Biochemist: The target is large ribosomal subunit protein uL18 from Gammaproteobacteria.

Target sequence: MFNNVIKKRQKKIRKKIEKQHENRLTVYKSNKHIYAQLYNFNGTNIITSASTLDKSFKEEIIKQDKQLNKTEKASLVGNILAEKIKAKNIKQVVFDRSGFKFHGRIKAIADSIKKNGIIC

Starting minibinder: GEEEEEEEEEEEERNFRELLRRFLRFVSRDDFSLSNPDYREAFESNAIIIQDFAEGDPEKKRKLLNVVREAVERQ

Modelled complex:
Amino acid sequence: MFNNVIKKRQKKIRKKIEKQHENRLTVYKSNKHIYAQLYNFNGTNIITSASTLDKSFKEEIIKQDKQLNKTEKASLVGNILAEKIKAKNIKQVVFDRSGFKFHGRIKAIADSIKKNGIIC
Amino acid sequence: GEEEEEEEEEEEERNFRELLRRFLRFVSRDDFSLSNPDYREAFESNAIIIQDFAEGDPEKKRKLLNVVREAVERQ
């Protein structure tokens, strides 16, 4: 009993330490737009980002056959970000959960990144 | 309703402060250079994002402009 509790706690601590050194993905929402940003583990470098304000997003939205709803736009932002992450040879990110709830558009971005082969 | 609007305003205020703080840390890096295409891309993208959160707020716009000016002057 006690050995199992100690081993589970040690595994949680080890996973936490490993994630402390990974690049961090965070998401910001405004009334009009959604933004996803990738930071290095200590937050001093902005590695890359994608948003509904980006020129590349606007170019991609024009290619769509239909108007996208907010969740579909968030998924597109996630796809664009994943391509930028791959271009930098980054294979894994940690989702930074501070300051927001994991559902809706934020979940759509995370799901799109996972679908594109980024370990999240 | 009114509670949802207040929560969204508080979230946007926190987002502005966090985005601006991270942007200042980024441009304050010893190796920051607008000659580096990766740093330039991140700089331009983040300035645009923070400008969206500063929309309609002259004090926030001034804070953003101060960070941008500092980054350019250090070049």

Structural biologist: Every structure and effect here is a computed prediction, with no laboratory measurement behind it.

Biochemist: Tell me what Y39N with I49M does to predicted affinity.

Structural biologist: Leaves it about unchanged. In the binder's second helix, Y39 only grazes target N45, and asparagine finds no steady partner. M49 keeps isoleucine's packing against target Y35 and also reaches Q37, without net benefit. Neither substitution is kept.

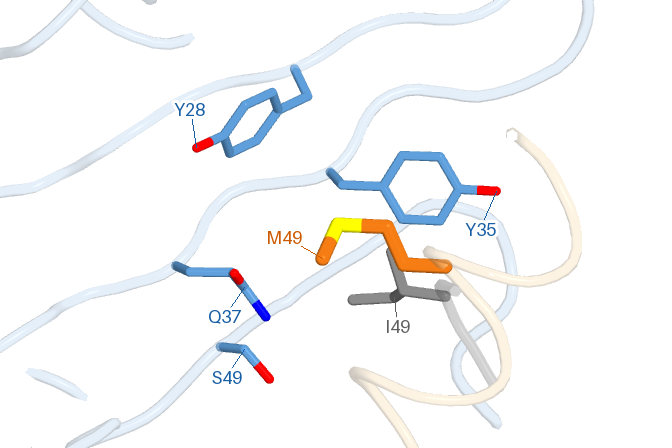
I49M near target Y28, Y35, Q37 and S49, with the old side chain gray, the new one orange and target residues blue. In every panel, a dashed line is a polar contact in that particular model; some don't hold up in repeat predictions, and the text doesn't count them.

Biochemist: Is R22Q predicted to improve binding, or is it a liability?

Structural biologist: It's a liability. R22, in the first helix, hydrogen-bonds to target Y28, packs against Y39 and forms a salt bridge with D96. The shorter, uncharged glutamine merely brushes Y28. The binder shifts, and its R25 loses a hydrogen bond to the backbone of target N42.

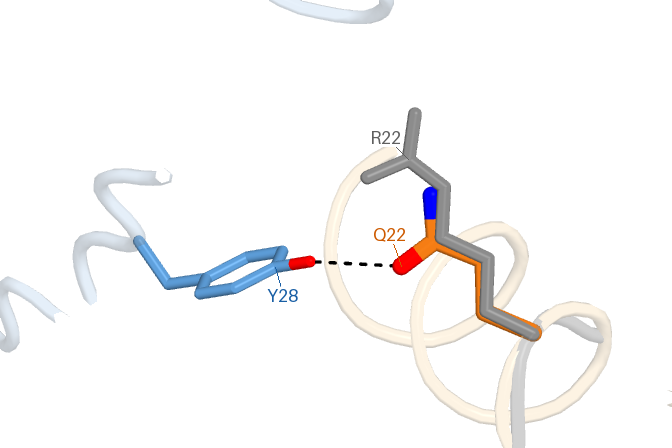
R22Q near target Y28, with the old binder laid onto the new pose.

Biochemist: Briefly, what is the expected effect of E12P?

Structural biologist: Expected to diminish binding. Binder E12 hardly meets target N31, and proline has no lasting contact. Proline lacks a backbone amide hydrogen and may distort the first helix. The pose moves, separating binder N15 from target Y28 and binder R25 from target N42.

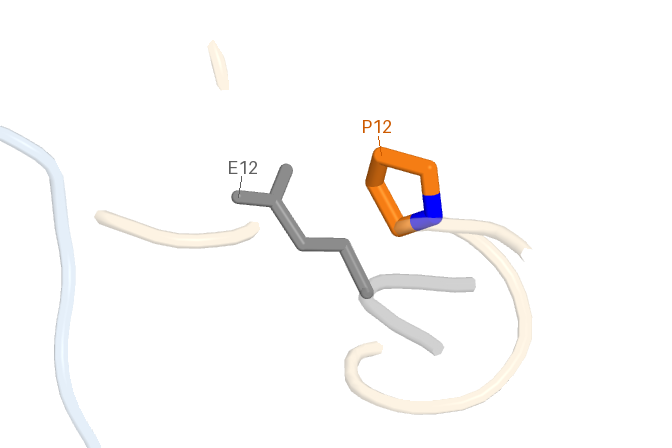
E12P, with the old binder laid onto the new pose and no target residue close enough to draw.

Biochemist: What does A42M do to predicted affinity?

Structural biologist: Lowers it. Both side chains rest against target I46 from the second helix, but binder D38 and E41 lose their salt bridges to target K88 and K84. The long, flexible methionine may fit this spot poorly.

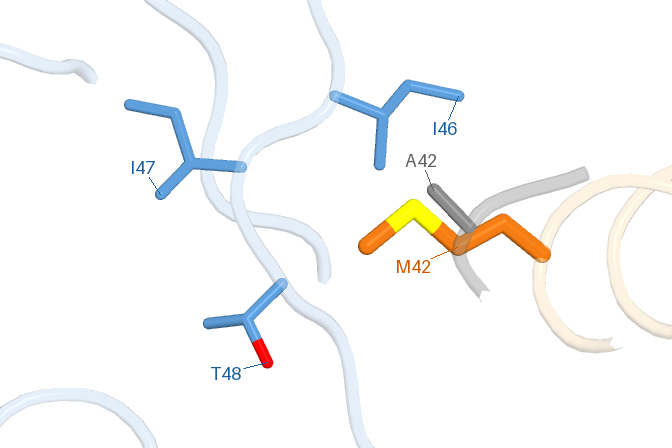
A42M beside target I46, I47 and T48.

Biochemist: Does E18A help or hurt in the predictions?

Structural biologist: It hurts. Glutamate and alanine both just skim target Y28, so the local contact doesn't explain it. Elsewhere, binder R25, F26 and N46 lose contacts with target N42, N45 and I46, respectively. The parent sequence stands.

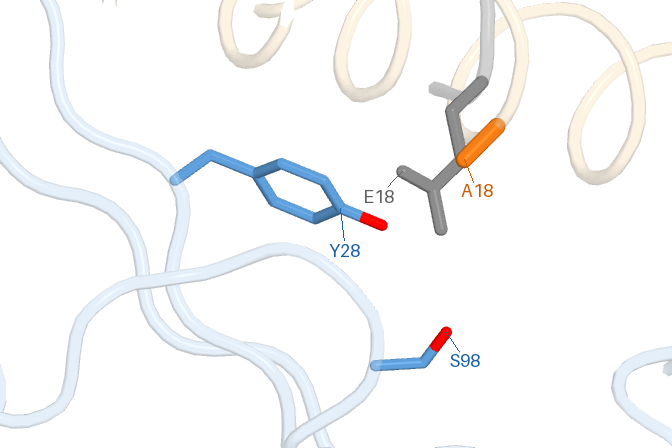
E18A near target Y28 and S98.

Biochemist: What is the expected effect of D52E?

Structural biologist: Expected to enhance binding. Late in the second helix, D52 hydrogen-bonds to target S30 and Y35, while glutamate retains only the packing against Y35. Binder R22 trades its salt bridge with target D96 for contacts with Q37 and I46. That rearrangement, or glutamate's greater preference for helices, may explain the gain. D52E enters the parent sequence.

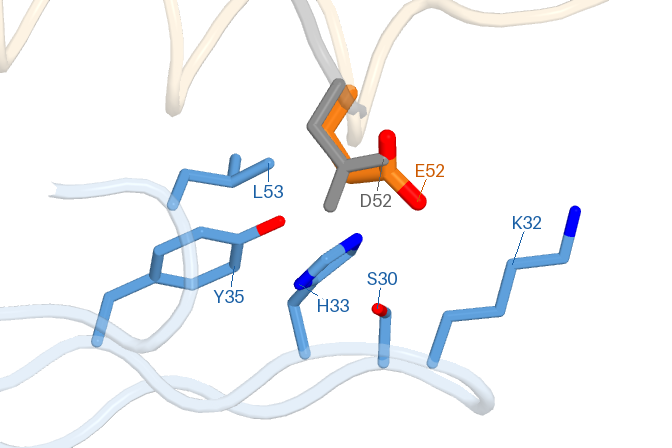
D52E among target S30, K32, H33, Y35 and L53.

Biochemist: Tell me how A42I changes predicted affinity.

Structural biologist: Raises it. Isoleucine packs against target I46, as alanine does, and its compact, branched shape may fit better than methionine's long chain. Binder E18 also moves away from the like charge of target D96, although binder D38 loses its salt bridge. A42I carries forward.

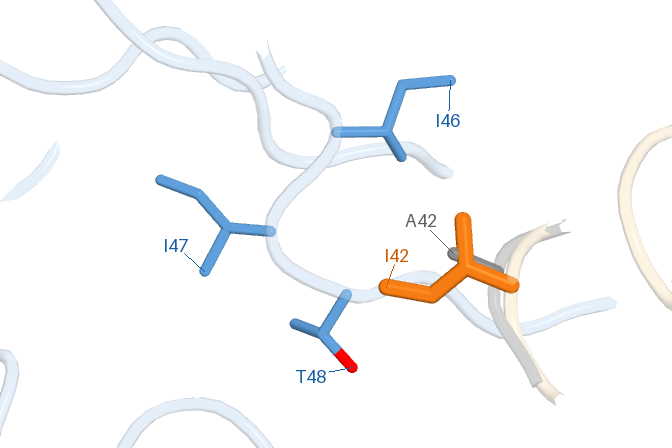
A42I beside target I46, I47 and T48.

Biochemist: Is E11Y with E41Y a predicted improvement or a liability?

Structural biologist: A large liability. Binder Y11 packs against target G99 and F100, which glutamate scarcely reaches. Binder Y41 replaces a salt bridge to target K84 with a hydrogen bond, and binder R22 leaves target I46. Removing negative charges may be costly against this lysine-rich target, but neither substitution can be blamed individually.

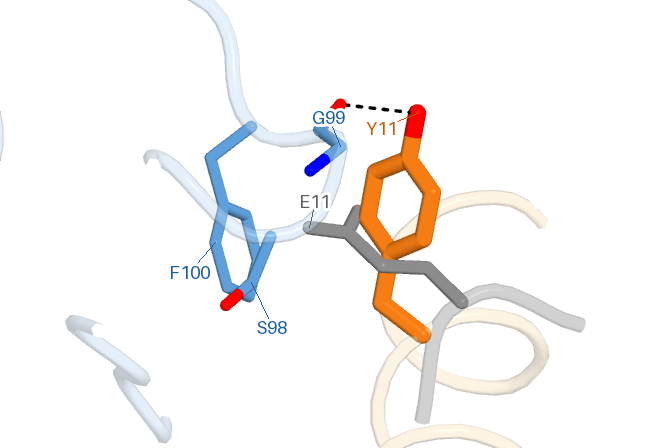
E11Y near target S98, G99 and F100.

Biochemist: What should I expect from F53L?

Structural biologist: Essentially no effect on predicted binding. Binder F53 lies against target Y28 and K29, and leucine keeps only Y28. The aromatic ring seems dispensable, but the parent sequence retains it.

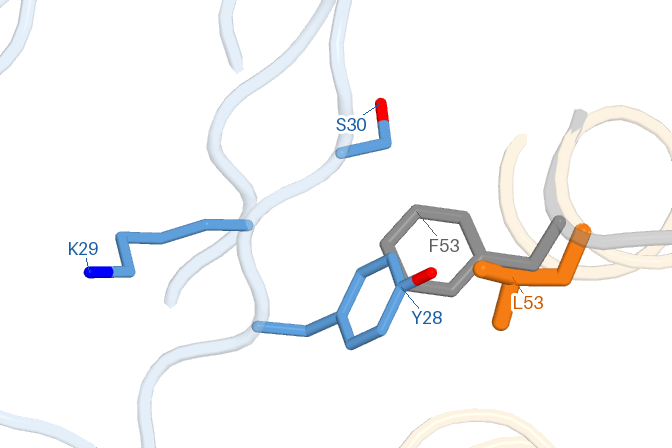
F53L near target Y28, K29 and S30.

Biochemist: What does R22K do to predicted affinity?

Structural biologist: Lowers it sharply. Arginine hydrogen-bonds to target Y28 and Q37 and packs against Y39 and I46. Lysine bonds to both tyrosines but gives up Q37 and I46, and binder R25 again releases target N42. Positive charge alone apparently isn't enough.

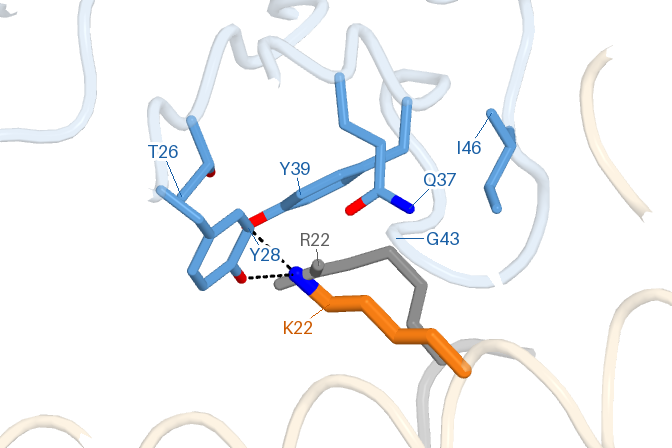
R22K among target T26, Y28, Q37, Y39, G43 and I46.

Biochemist: Is R22H predicted to help or hinder binding?

Structural biologist: It helps. Histidine gives up target Y28, Q37 and I46, but packs against Y39 and G43 and hydrogen-bonds to the G43 backbone. Binder D38 regains target K88. A compact polar ring may suit this site better than flexible arginine, lysine or glutamine. R22H joins the parent sequence.

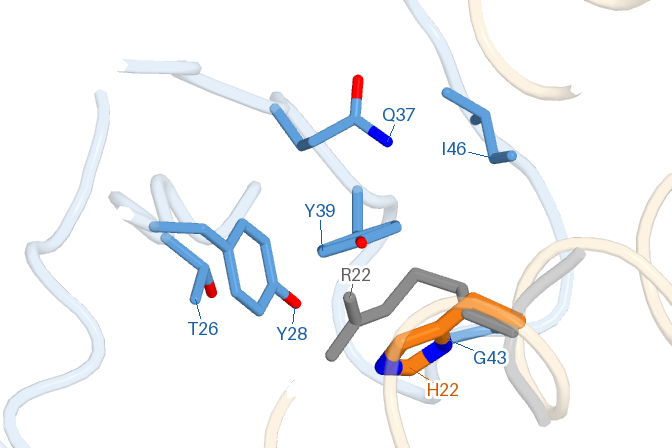
R22H among target T26, Y28, Q37, Y39, G43 and I46.

Biochemist: What is the expected effect of N46Q with E52R?

Structural biologist: Expected to make little difference. Binder Q46 keeps the hydrogen bond to target Q37 and adds contacts with S49 and I46, while binder R52 settles against target L53. The salt bridges to target K84 and K88 disappear, perhaps offsetting those gains. Neither substitution stays.

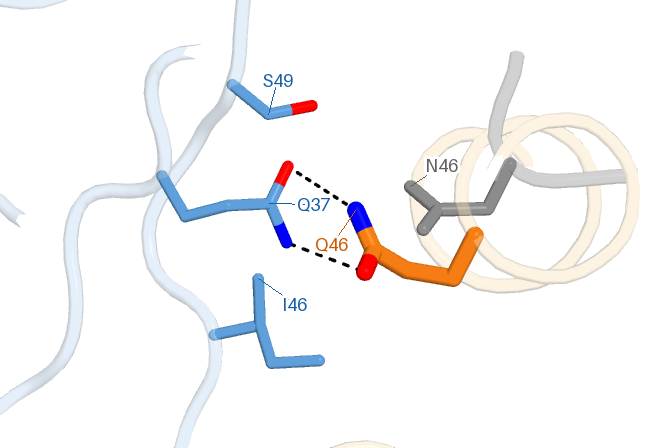
N46Q near target Q37, I46 and S49.

Biochemist: Tell me what I48R with F53L does to predicted affinity.

Structural biologist: Raises it, though neither new side chain makes much contact. Binder R48, like isoleucine, only grazes target L53, and the binder's own L53 loses phenylalanine's packing against target Y28 and Y35. The gains appear elsewhere: binder E11 forms a salt bridge with target K29, binder N15 bonds to that lysine's backbone, and binder E52 meets target H33. F53L alone is neutral in an earlier parent sequence, but I48R is never isolated, so the pair shares the credit. Both carry forward.

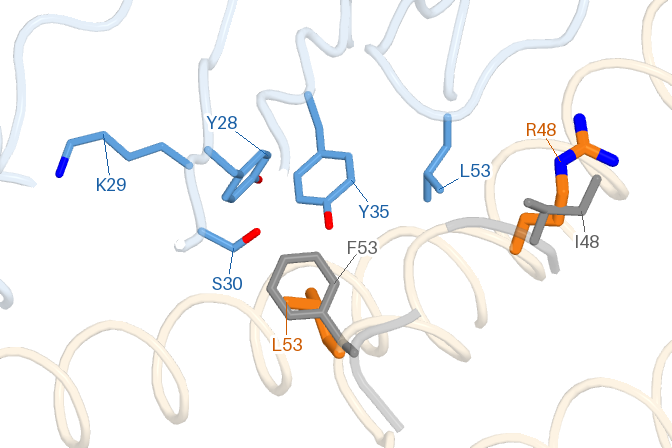
F53L and I48R near target Y28, K29, S30, Y35 and L53.

Biochemist: Is F26Y a predicted asset or a liability?

Structural biologist: Neither; it's neutral. This first-helix ring stays against target I46 and adds packing with N45, while binder D38 loses its salt bridge. The hydroxyl finds no hydrogen bond to the target, and F26 remains.

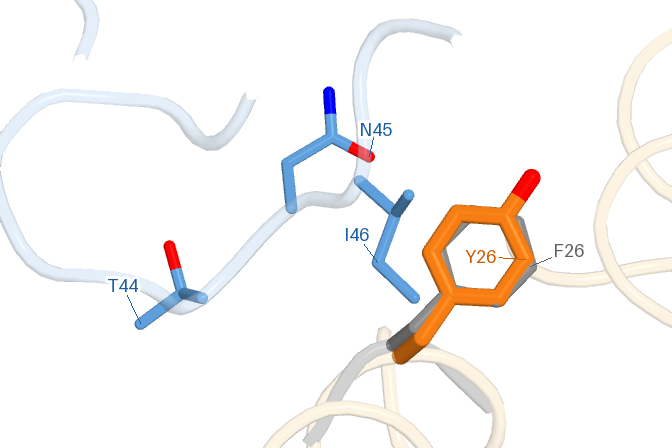
F26Y beside target T44, N45 and I46.

Biochemist: What is the expected effect of going back with H22R?

Structural biologist: Expected to diminish binding. Arginine recovers target Y28, Q37 and I46 but forfeits histidine's hydrogen bonds to R24 and the G43 backbone. Binder E11 and N15 also let go of target K29. Histidine may seat the whole first helix better, and it stays.

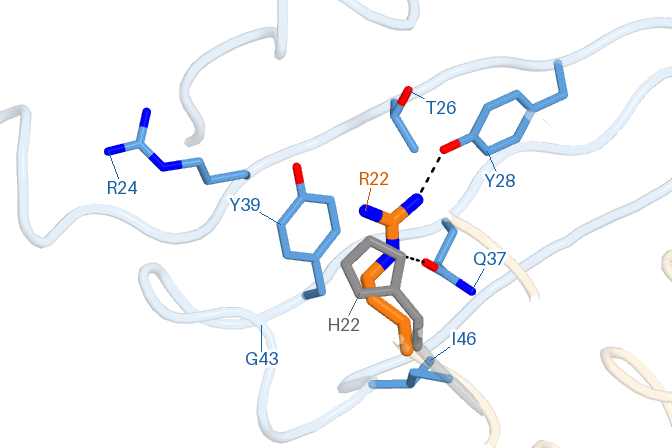
H22R among target R24, T26, Y28, Q37, Y39, G43 and I46.

Biochemist: What does D38Q do to predicted affinity?

Structural biologist: Leaves it much the same. The binder's salt bridge to target K88 becomes a hydrogen bond, so an uncharged polar partner seems sufficient. The parent sequence keeps D38.

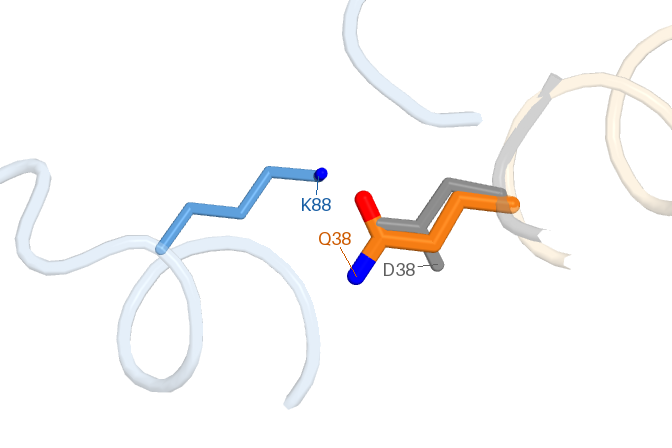
D38Q beside target K88.

Biochemist: Does E10D improve predicted binding or impair it?

Structural biologist: Neither. Neither acid holds a steady contact with the target. Neighboring binder E11 loses its salt bridge to target K29 at no apparent cost, and the substitution is not kept.

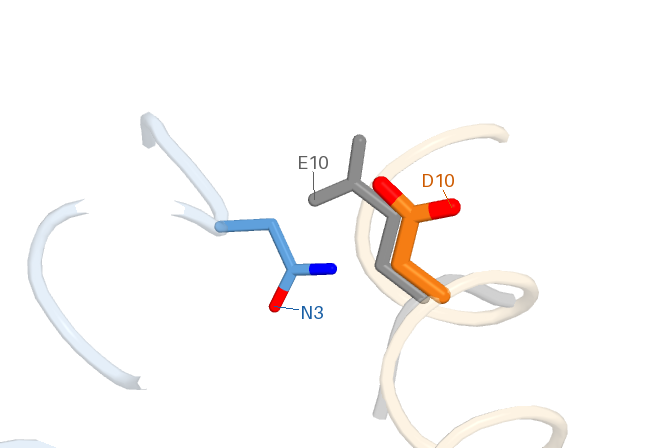
E10D near target N3.

Biochemist: And the expected effect of L53V?

Structural biologist: Expected to have little effect. Valine packs against target Y35, which leucine only brushes, while binder H22 loses its bond to target G43 and binder E41 its bridge to target K84. Neither link seems essential, and leucine stays.

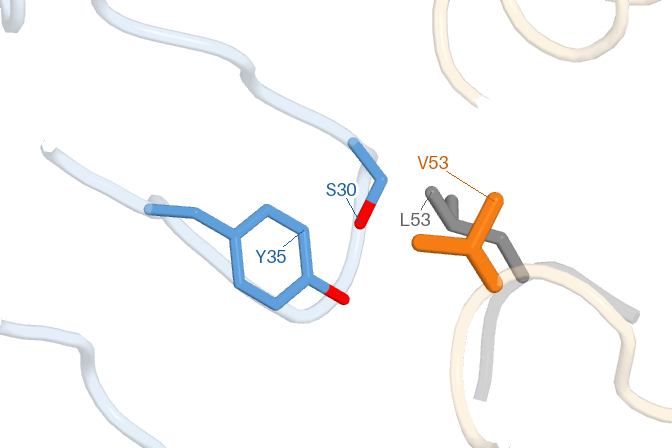
L53V near target S30 and Y35.

Biochemist: Which design comes out best overall?

Structural biologist: The variant carrying R22H, A42I, I48R, D52E and F53L. It is predicted to bind far better than the starting design, with a confidently modelled interface.

Final sequence: GEEEEEEEEEEEERNFRELLRHFLRFVSRDDFSLSNPDYREIFESNARIIQELAEGDPEKKRKLLNVVREAVERQ

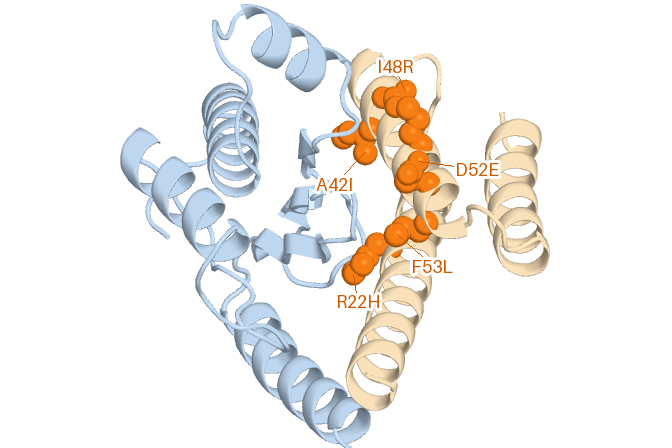
The final complex, with the target pale blue, the binder pale orange and side chains that differ from the start as orange spheres.

Biochemist: What does this target want from a binder?

Structural biologist: The predictions favor two helices covering the target's strands and neighboring loops. In the first helix, they favor histidine at 22 against target R24, Y39 and G43, with binder N15, E18 and L19 around target Y28. Binder R25 should reach the backbone of target N42, since every variant losing that bond fares worse.

Target I46 suits hydrophobic partners: an aromatic ring at binder position 26 and isoleucine at 42. Binder N46 supplies a hydrogen bond to target Q37, and binder I49 covers target Y35. Glutamate is favored over aspartate at 52, where it ultimately pairs with target K32. Arginine at 48 is favored together with leucine at 53, a position that otherwise tolerates different hydrophobic side chains.

Acidic side chains face the target's lysines, though individual salt bridges often look expendable. The predictions disfavor proline at 12, alanine at 18, methionine at 42, tyrosines at 11 and 41 together, and glutamine, arginine or especially lysine at 22.